Interviewer: How does a binder grip a surface that mixes greasy side chains, lysines and exposed loop backbone? That is the problem posed by this DinB-like domain-containing protein from Bacteroidota.

The target: MTIAAVITDVSNTLIDTFSTIDTWFEKDGNLRAYRPVHNGWTIDEILEHIGLTNHYLLILIEKAATKAVANIQQADLANELANHTFQHEKLATIGQHQSFTWIRPEHMEPKGINASTEVRQQLKTQVQQCLHTLHRLSGGEGVLYKTTMSVNGLGKLNVYEYIYFLAQHGRRHITQMEKNEMAFHSVIK

The starting nanobody: QVQLQESGGGSVQAGGSLTLSCAASGYTSNDIIIGWFRQAPGKENEGVAAIALSNGRTTYADSVKGRFTISRDNAKDTVYLRMNSLKPEDTAIYYCASSRMPFLTRDAFDYWGQGTQVTVSS

Here is the predicted structure of the unmutated complex.
């Protein structure tokens, strides 16, 4: 897979994922506030959590992008591009709800205090930032820095893989919200 | 300012055990994560284990899962790394570090201790 094809795939996955997430803000208020059994999150809480996680992932993505750009002068980009890999299959497992356990400190737990409109705008801004970073790295420069991600045995990720990870995290929570919706409709019948 | 001091390093035979301690102070909230990292000669710094001080949730690198246990003393500002079934490959300088991010990656961690040497002989 060429780096241009990777960048296109990451961009499309990001846009598709967060366009789908955006539709959940339009769901009925009773559905969005429904708390499933076993102390689960409501849809509004899941949406807030996506924004919290994106916030911290973007700090890492921007650090990695800055380091990748700093490496341009000293790197053989053509050689790095010829030898690049993309961990598509491993990253796709992140998108499956309950495929692995996250470390989740208390400040990453949703508190239910952010307004739905604030969260919706936060997600849009975060996606725009990811797309801007992909554009900035459109020559494949994002392969020039890798750092370890210990989630689900992923090993080292380049900048494009980090952005794909962000999108896949969003996908796992789409599945979670779909399960909440099914549970809600089972109760009101 | 967060301050971190490791202790408990030393030499052991393969198959042996050690427990490392990280004395953590100077944090102003419980929203921090304490992680252990290690660096062997000629190798990159790698994450080993982390614990969220707010709720005790943990994560481990695959290479140590089942052999190492990270824990904390709720009454004290101390995090422990219990290392069992040690292998020569575990030989490294071990660093304690702190972060507000739940990712066991070097770039996520802001404050670092000075390190403690662990040597595992065959």
């Amino acid at each position: 897979m060429t780096i241009a094809a990777v960048i296109t795939d990451v961009s499309n996955t990001l846009i598709d994922t967060f366009s789908t997430i955006d539709t959940w803000f339009e769901k009925d208020g009773n559905l969005r506030a429904y708390r499933p059994v076993h102390n689960g999150w409501t849809i509004d809480e899941i949406l807030e959590h996506i924004g919290l996680t994106n916030h911290y992932l973007l700090i890492l993505i921007e650090k990695a992008a800055t380091k990748a750009v700093a490496n341009i002068q000293q790197a053989d980009l053509a050689n790095e591009l010829a030898n690049h890999t993309f961990q598509h299959e491993k990253l796709a497992t992140i998108g499956q709800h309950q495929s692995f356990t996250w470390i989740r400190p208390e400040h990453m737990e949703p508190k239910g205090i952010n307004a739905s409109t604030e969260v919706r705008q936060q997600l849009k801004t975060q996606v725009q930032q990811c797309l801007h970073t992909l554009h900035r790295l459109s020559g494949g420069e994002g392969v020039l820095y890798k750092t370890t991600m210990s989630v689900n045995g992923l090993g080292k990720l380049n900048v494009y893989e980090y952005i794909y990870f962000l999108a896949q995290h969003g996908r796992r929570h789409i599945t979670q919200m779909e399960k909440n919706e099914m549970a809600f409709h089972s109760v009101i019948k | 300012q967060v301050q971190l001091q490791e202790s408990g390093g030393g030499s052991v035979q393969a198959g042996g055990s050690l427990t490392l301690s990280c004395a953590a102070s100077g944090y102003t909230s419980n929203d921090i994560i304490i992680g252990w990292f290690r660096q062997a000669p000629g190798k990159e710094n790698e994450g080993v284990a982390a614990i969220a001080l707010s709720n005790g949730r943990t994560t481990y690198a695959d290479s140590v899962k089942g052999r190492f246990t990270i824990s904390r003393d709720n009454a004290k500002d101390t995090v422990y790394l219990r290392m069992n079934s040690l292998k020569p490959e575990d030989t490294a300088i071990y660093y304690c570090a702190s972060s507000r991010m739940p990712f066991l990656t070097r770039d996520a961690f802001d404050y670092w201790g000075q390190g403690t040497q662990v040597t595992v002989s065959s």

Designer: By matching each patch's chemistry. All structures and binding effects here are computed, not measured. Numbering is sequential along each chain, without an antibody scheme. Mutations are always the binder's, and each candidate is compared with the parent sequence, the best so far.

Interviewer: Do proline 102 to alanine and leucine 104 to asparagine, in CDR3, strengthen or weaken predicted binding?

Designer: Pro102 rests on the target's Ile103, Pro105 and Met108, while Leu104 packs against and backbone-bonds to its Ser150. Predicted binding weakens greatly, with no reliable pose. Lost hydrophobic contact may explain it, but neither mutation is isolated.

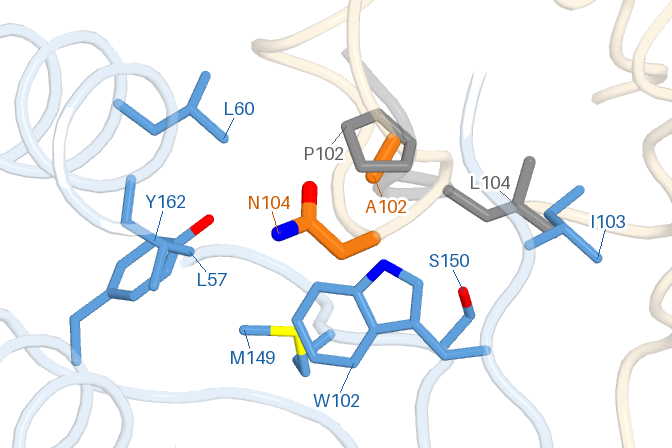
Proline 102 to alanine and leucine 104 to asparagine near target Ile103 and Ser150, with old side chains gray, new ones orange and target residues blue. Each close-up shows one of several predicted models, with close polar atoms joined by dashes; a bond that most other predictions lack is treated as absent in the text.

Interviewer: Aspartate 107 to tyrosine would impair recognition. True?

Designer: This CDR3 aspartate salt-bridges the target's Lys67 and hydrogen-bonds to its Tyr145 and, through its own backbone, Lys63. True, predicted recognition suffers badly. No dependable pose emerges, plausibly because tyrosine cannot form the salt bridge.

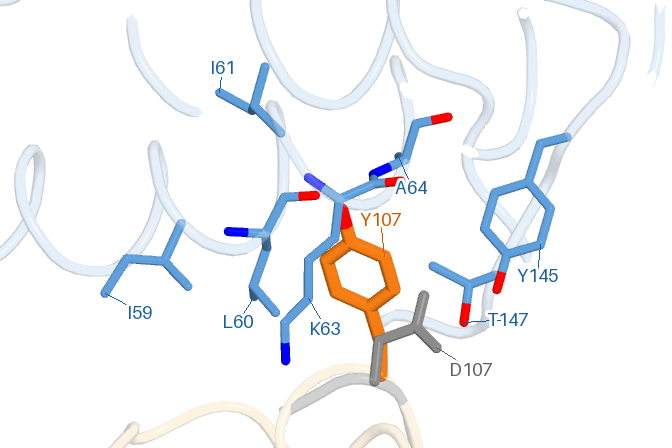
Aspartate 107 to tyrosine, overlaid on the parent's pose, near target Lys63 and Tyr145.

Interviewer: Describe the affinity change from aspartate 107 to histidine.

Designer: Against those same contacts, predicted affinity falls steeply and the placement becomes uncertain. Histidine can hydrogen-bond, but lacks the negative charge that probably matters here.

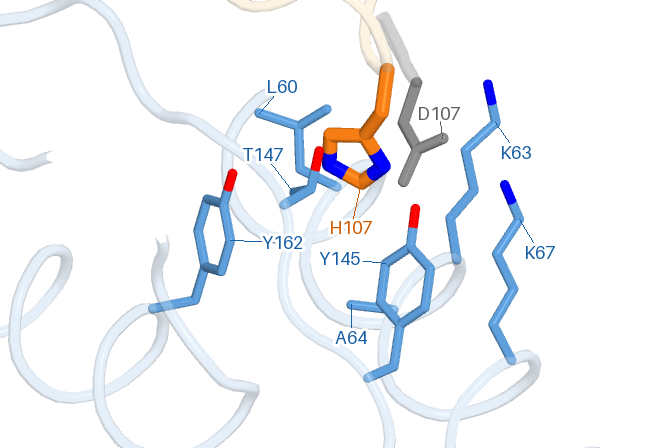
Aspartate 107 to histidine near target Lys63, Lys67 and Tyr145.

Interviewer: Do isoleucine 33 to leucine and proline 102 to phenylalanine compromise recognition?

Designer: Ile33, in CDR1, shares the target's Pro105 with Pro102. Yes, severely in the prediction, leaving no trustworthy pose. Either new shape could fit poorly.

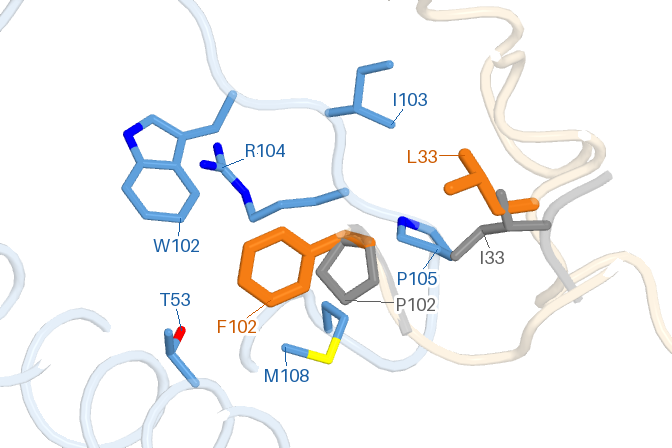
Isoleucine 33 to leucine and proline 102 to phenylalanine near target Pro105 and Met108.

Interviewer: What outcome is expected from serine 54 to proline?

Designer: Ser54, in CDR2, touches the target's Glu106 and hydrogen-bonds to its backbone. Binding is likely much impaired, with no settled pose. Proline removes the hydroxyl and may distort the loop.

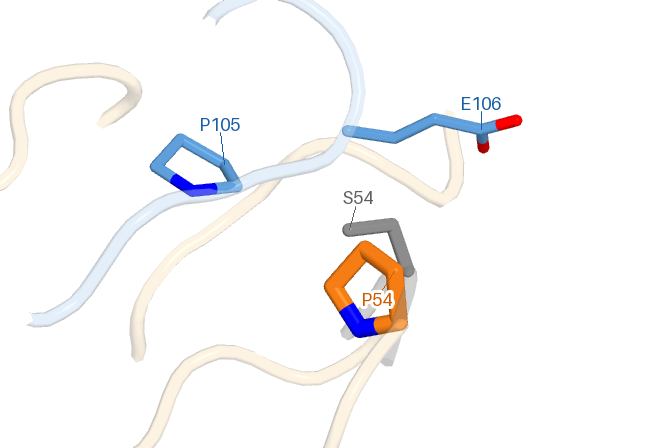
Serine 54 to proline near target Pro105 and Glu106.

Interviewer: Does isoleucine 33 to glycine strengthen or weaken binding?

Designer: Ile33 leans on the target's Pro105. Predicted binding weakens sharply, and the pose is unresolved. Glycine presumably leaves a gap and loosens CDR1.

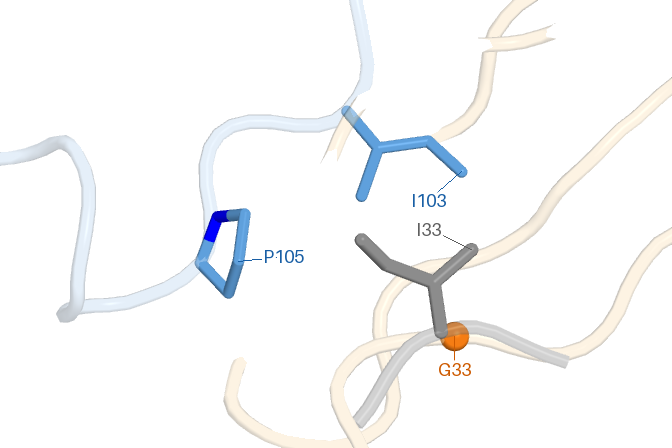
Isoleucine 33 to glycine near target Ile103 and Pro105.

Interviewer: Phenylalanine 103 to leucine with leucine 104 to serine would impair recognition. True?

Designer: Phe103 nestles among the target's Tyr56, Leu57, Leu60, Trp102 and Met149, and Leu104 meets its Ser150. True, the predicted loss is large, without a credible pose. The smaller pair may underfill this hydrophobic patch.

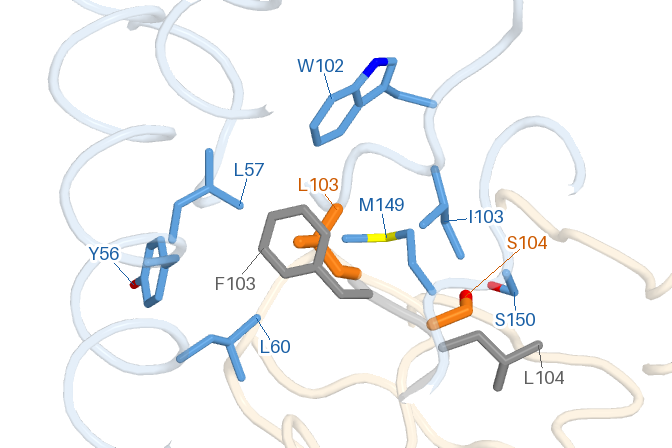
Phenylalanine 103 to leucine and leucine 104 to serine near target Tyr56, Trp102 and Ser150.

Interviewer: How does affinity change with serine 54 to methionine and proline 102 to phenylalanine?

Designer: The originals contact the target's stretch from Ile103 to Met108. Predicted affinity plunges, and no firm pose remains. A lost hydrogen bond or added bulk could be responsible.

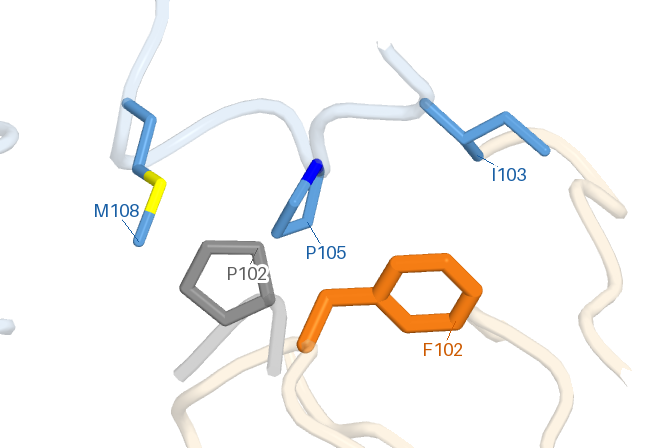
Proline 102 to phenylalanine near target Ile103, Pro105 and Met108.

Interviewer: Do phenylalanine 103 to valine and leucine 104 to methionine compromise recognition?

Designer: These again face the target's hydrophobic patch and Ser150. Yes, predicted recognition is heavily compromised, with no convincing pose. Both replacements are hydrophobic, so size or shape probably matters too.

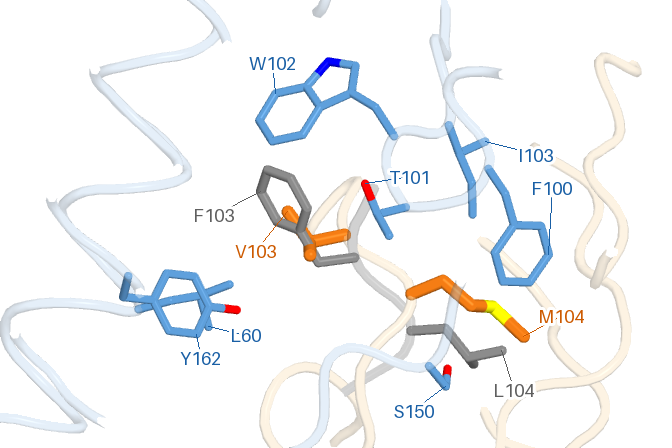
Phenylalanine 103 to valine and leucine 104 to methionine near target Leu60, Trp102 and Ser150.

Interviewer: Give the expected outcome of aspartate 107 to lysine.

Designer: Asp107 pairs with the target's Lys67. Binding is likely far poorer, and the pose is unreliable. Like tyrosine and histidine, lysine forfeits the negative charge, and it may add repulsion.

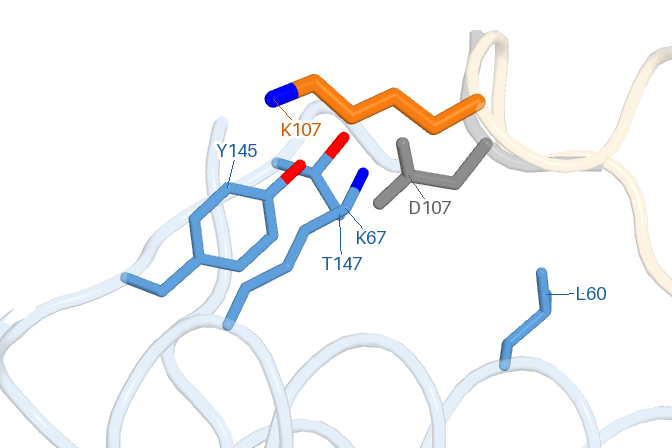
Aspartate 107 to lysine, overlaid on the parent's pose, near target Lys67 and Tyr145.

Interviewer: Does threonine 105 to isoleucine strengthen or weaken binding?

Designer: Thr105, in CDR3, touches the target's Leu60 and hydrogen-bonds to its Thr147 and Thr148 backbone. Predicted binding strengthens, making this the parent sequence. Ile105 gives up those bonds and takes over the target's Met149 from Phe103, while the backbone bond to its Ser150 passes from Leu104 to framework Gly47. Hydrophobic packing apparently suits this spot better.

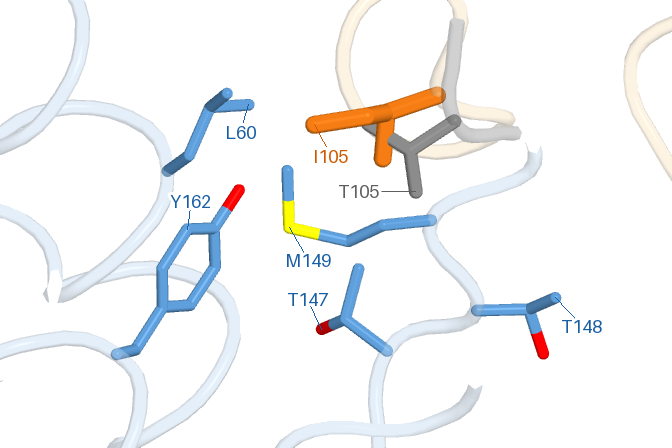
Threonine 105 to isoleucine near target Thr147, Thr148 and Met149.

Interviewer: Leucine 104 to phenylalanine would impair recognition. True?

Designer: Leu104 now only grazes the target's Ser150 and Val151. True, predicted recognition declines. The ring just brushes the target's Ile103, Met149 and Val151, while Phe103 gains its Thr53 and Asp107 bonds to its Thr147. These contacts don't explain the decline.

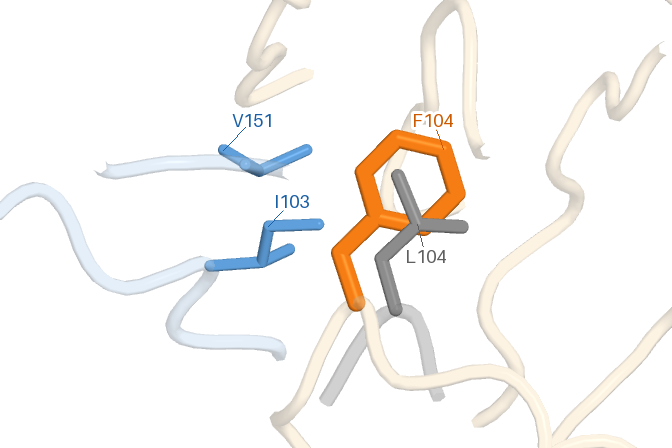
Leucine 104 to phenylalanine near target Ile103 and Val151.

Interviewer: Describe the affinity change from arginine 100 to serine with aspartate 107 to glycine.

Designer: Arg100, in CDR3, packs against and backbone-bonds to the target's His107, and Asp107 holds its Lys67. Predicted affinity drops drastically, with no clear pose. Losing the salt bridge might suffice, though the effects cannot be separated.

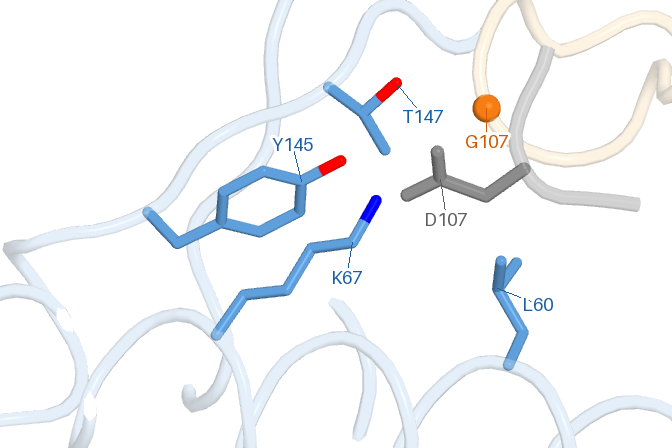
Aspartate 107 to glycine near target Lys67 and Tyr145.

Interviewer: Does threonine 59 to glutamine compromise recognition?

Designer: Thr59, in CDR2, rests against the target's Ile103. No, predicted recognition improves, and this becomes the parent sequence. Gln59 keeps that contact, adds the target's Val151 and hydrogen-bonds to its Thr101 backbone. Framework Asp62 also engages the target's loop from Ser150 to Asn152. The longer polar side chain probably helps bridge the two loops.

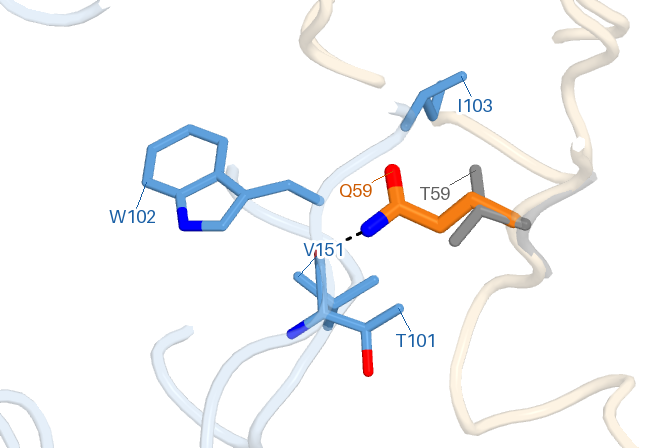
Threonine 59 to glutamine near target Thr101, Ile103 and Val151.

Interviewer: What is expected from leucine 104 to phenylalanine on this parent?

Designer: Leu104 has no persistent target contact here. Binding is likely impaired again. Phe104 reaches the target's Val151, but Gln59 switches its bond from the target's Thr101 to Ile103, and framework Glu44 and Asp62 lose bonds to the target's Thr148 and Ser150. The ring may nudge the interface out of position.

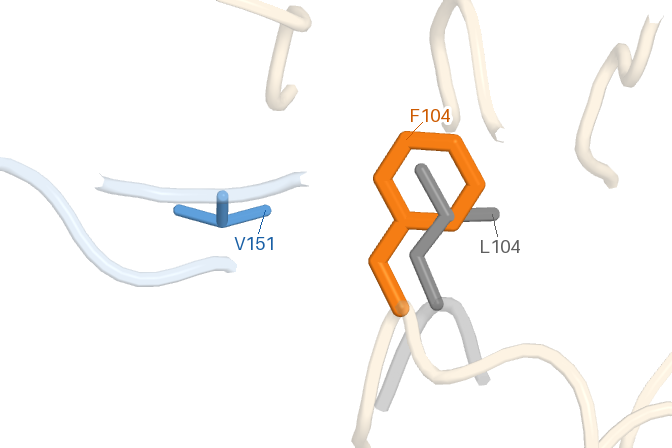
Leucine 104 to phenylalanine near target Val151.

Interviewer: Does proline 102 to phenylalanine alone strengthen or weaken binding?

Designer: Pro102 now sits against the target's Tyr56, Pro105 and Met108. Predicted binding weakens greatly, with no secure pose, so this mutation is damaging by itself. Proline's compact ring probably both fits the space and shapes CDR3.

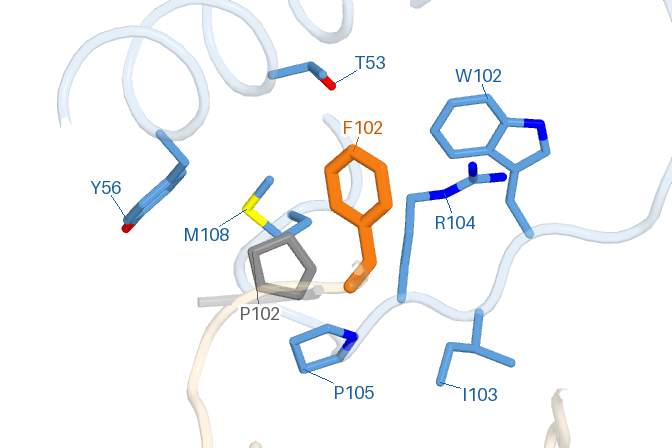
Proline 102 to phenylalanine near target Tyr56, Pro105 and Met108.

Interviewer: Glutamine 59 to tyrosine with arginine 100 to glutamate would impair recognition. True?

Designer: Gln59 touches the target's Thr101, Ile103 and Val151, and Arg100 backbone-bonds to its His107. True, predicted recognition is far worse. Glu100 keeps that bond, but Tyr59 retains only Ile103, and Asp62 releases the target's Ser150 loop. Those losses may be the cause, although the charge reversal could contribute.

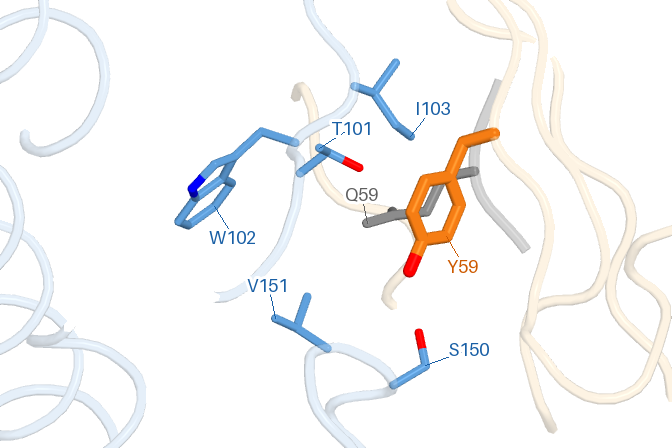
Glutamine 59 to tyrosine near target Thr101, Ile103 and Val151.

Interviewer: How does affinity change with alanine 52 to valine and arginine 57 to serine, in CDR2?

Designer: Ala52 touches the target's Pro105. Arg57 salt-bridges its Glu109 and bonds to its Arg104 backbone, close to that residue's positive charge. Predicted affinity rises, and both mutations are kept. Val52 adds the target's Ile103, while Ser57 keeps the backbone bond without the salt bridge. The binder's Asp31 takes over the Glu106 backbone bond from Ser54. Fuller packing, less repulsion or both may explain the gain.

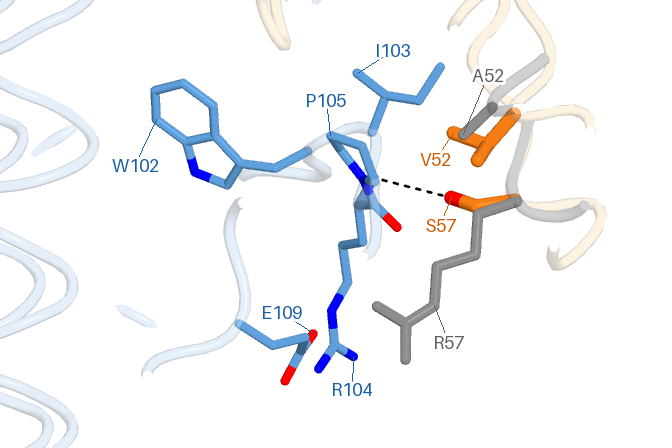
Alanine 52 to valine and arginine 57 to serine near target Ile103, Arg104 and Glu109.

Interviewer: Which design is best overall?

Designer: That one, with Val52, Ser57, Gln59 and Ile105, is predicted to bind far better than the start, through a confidently modelled interface.

Its sequence: QVQLQESGGGSVQAGGSLTLSCAASGYTSNDIIIGWFRQAPGKENEGVAAIVLSNGSTQYADSVKGRFTISRDNAKDTVYLRMNSLKPEDTAIYYCASSRMPFLIRDAFDYWGQGTQVTVSS

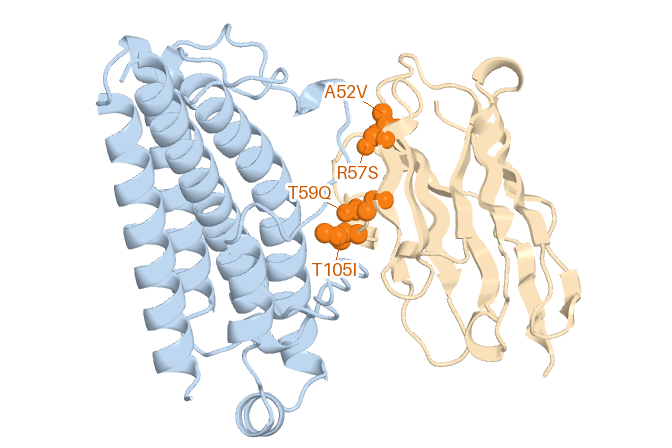
The final complex, target pale blue and binder pale orange, with mutated side chains as orange spheres.

Interviewer: What does this target want from a binder?

Designer: The predictions favor a hydrophobic CDR3: Met101 and aromatic Phe103 against the target's Tyr56 and Leu60, compact Pro102 against its Pro105, and Ile105 against its Met149. They favor a negative charge at binder position 107, facing the target's Lys67. Along the target's loop from Thr101 to Pro105, they favor branched hydrophobic side chains at binder positions 33 and 52 and neutral hydrogen-bonding ones at 57 and 59, the changes at 52 and 57 being supported only as a pair. In the binder, they argue against glycine at 33, proline at 54, phenylalanine at 102 or 104, and giving up Asp107.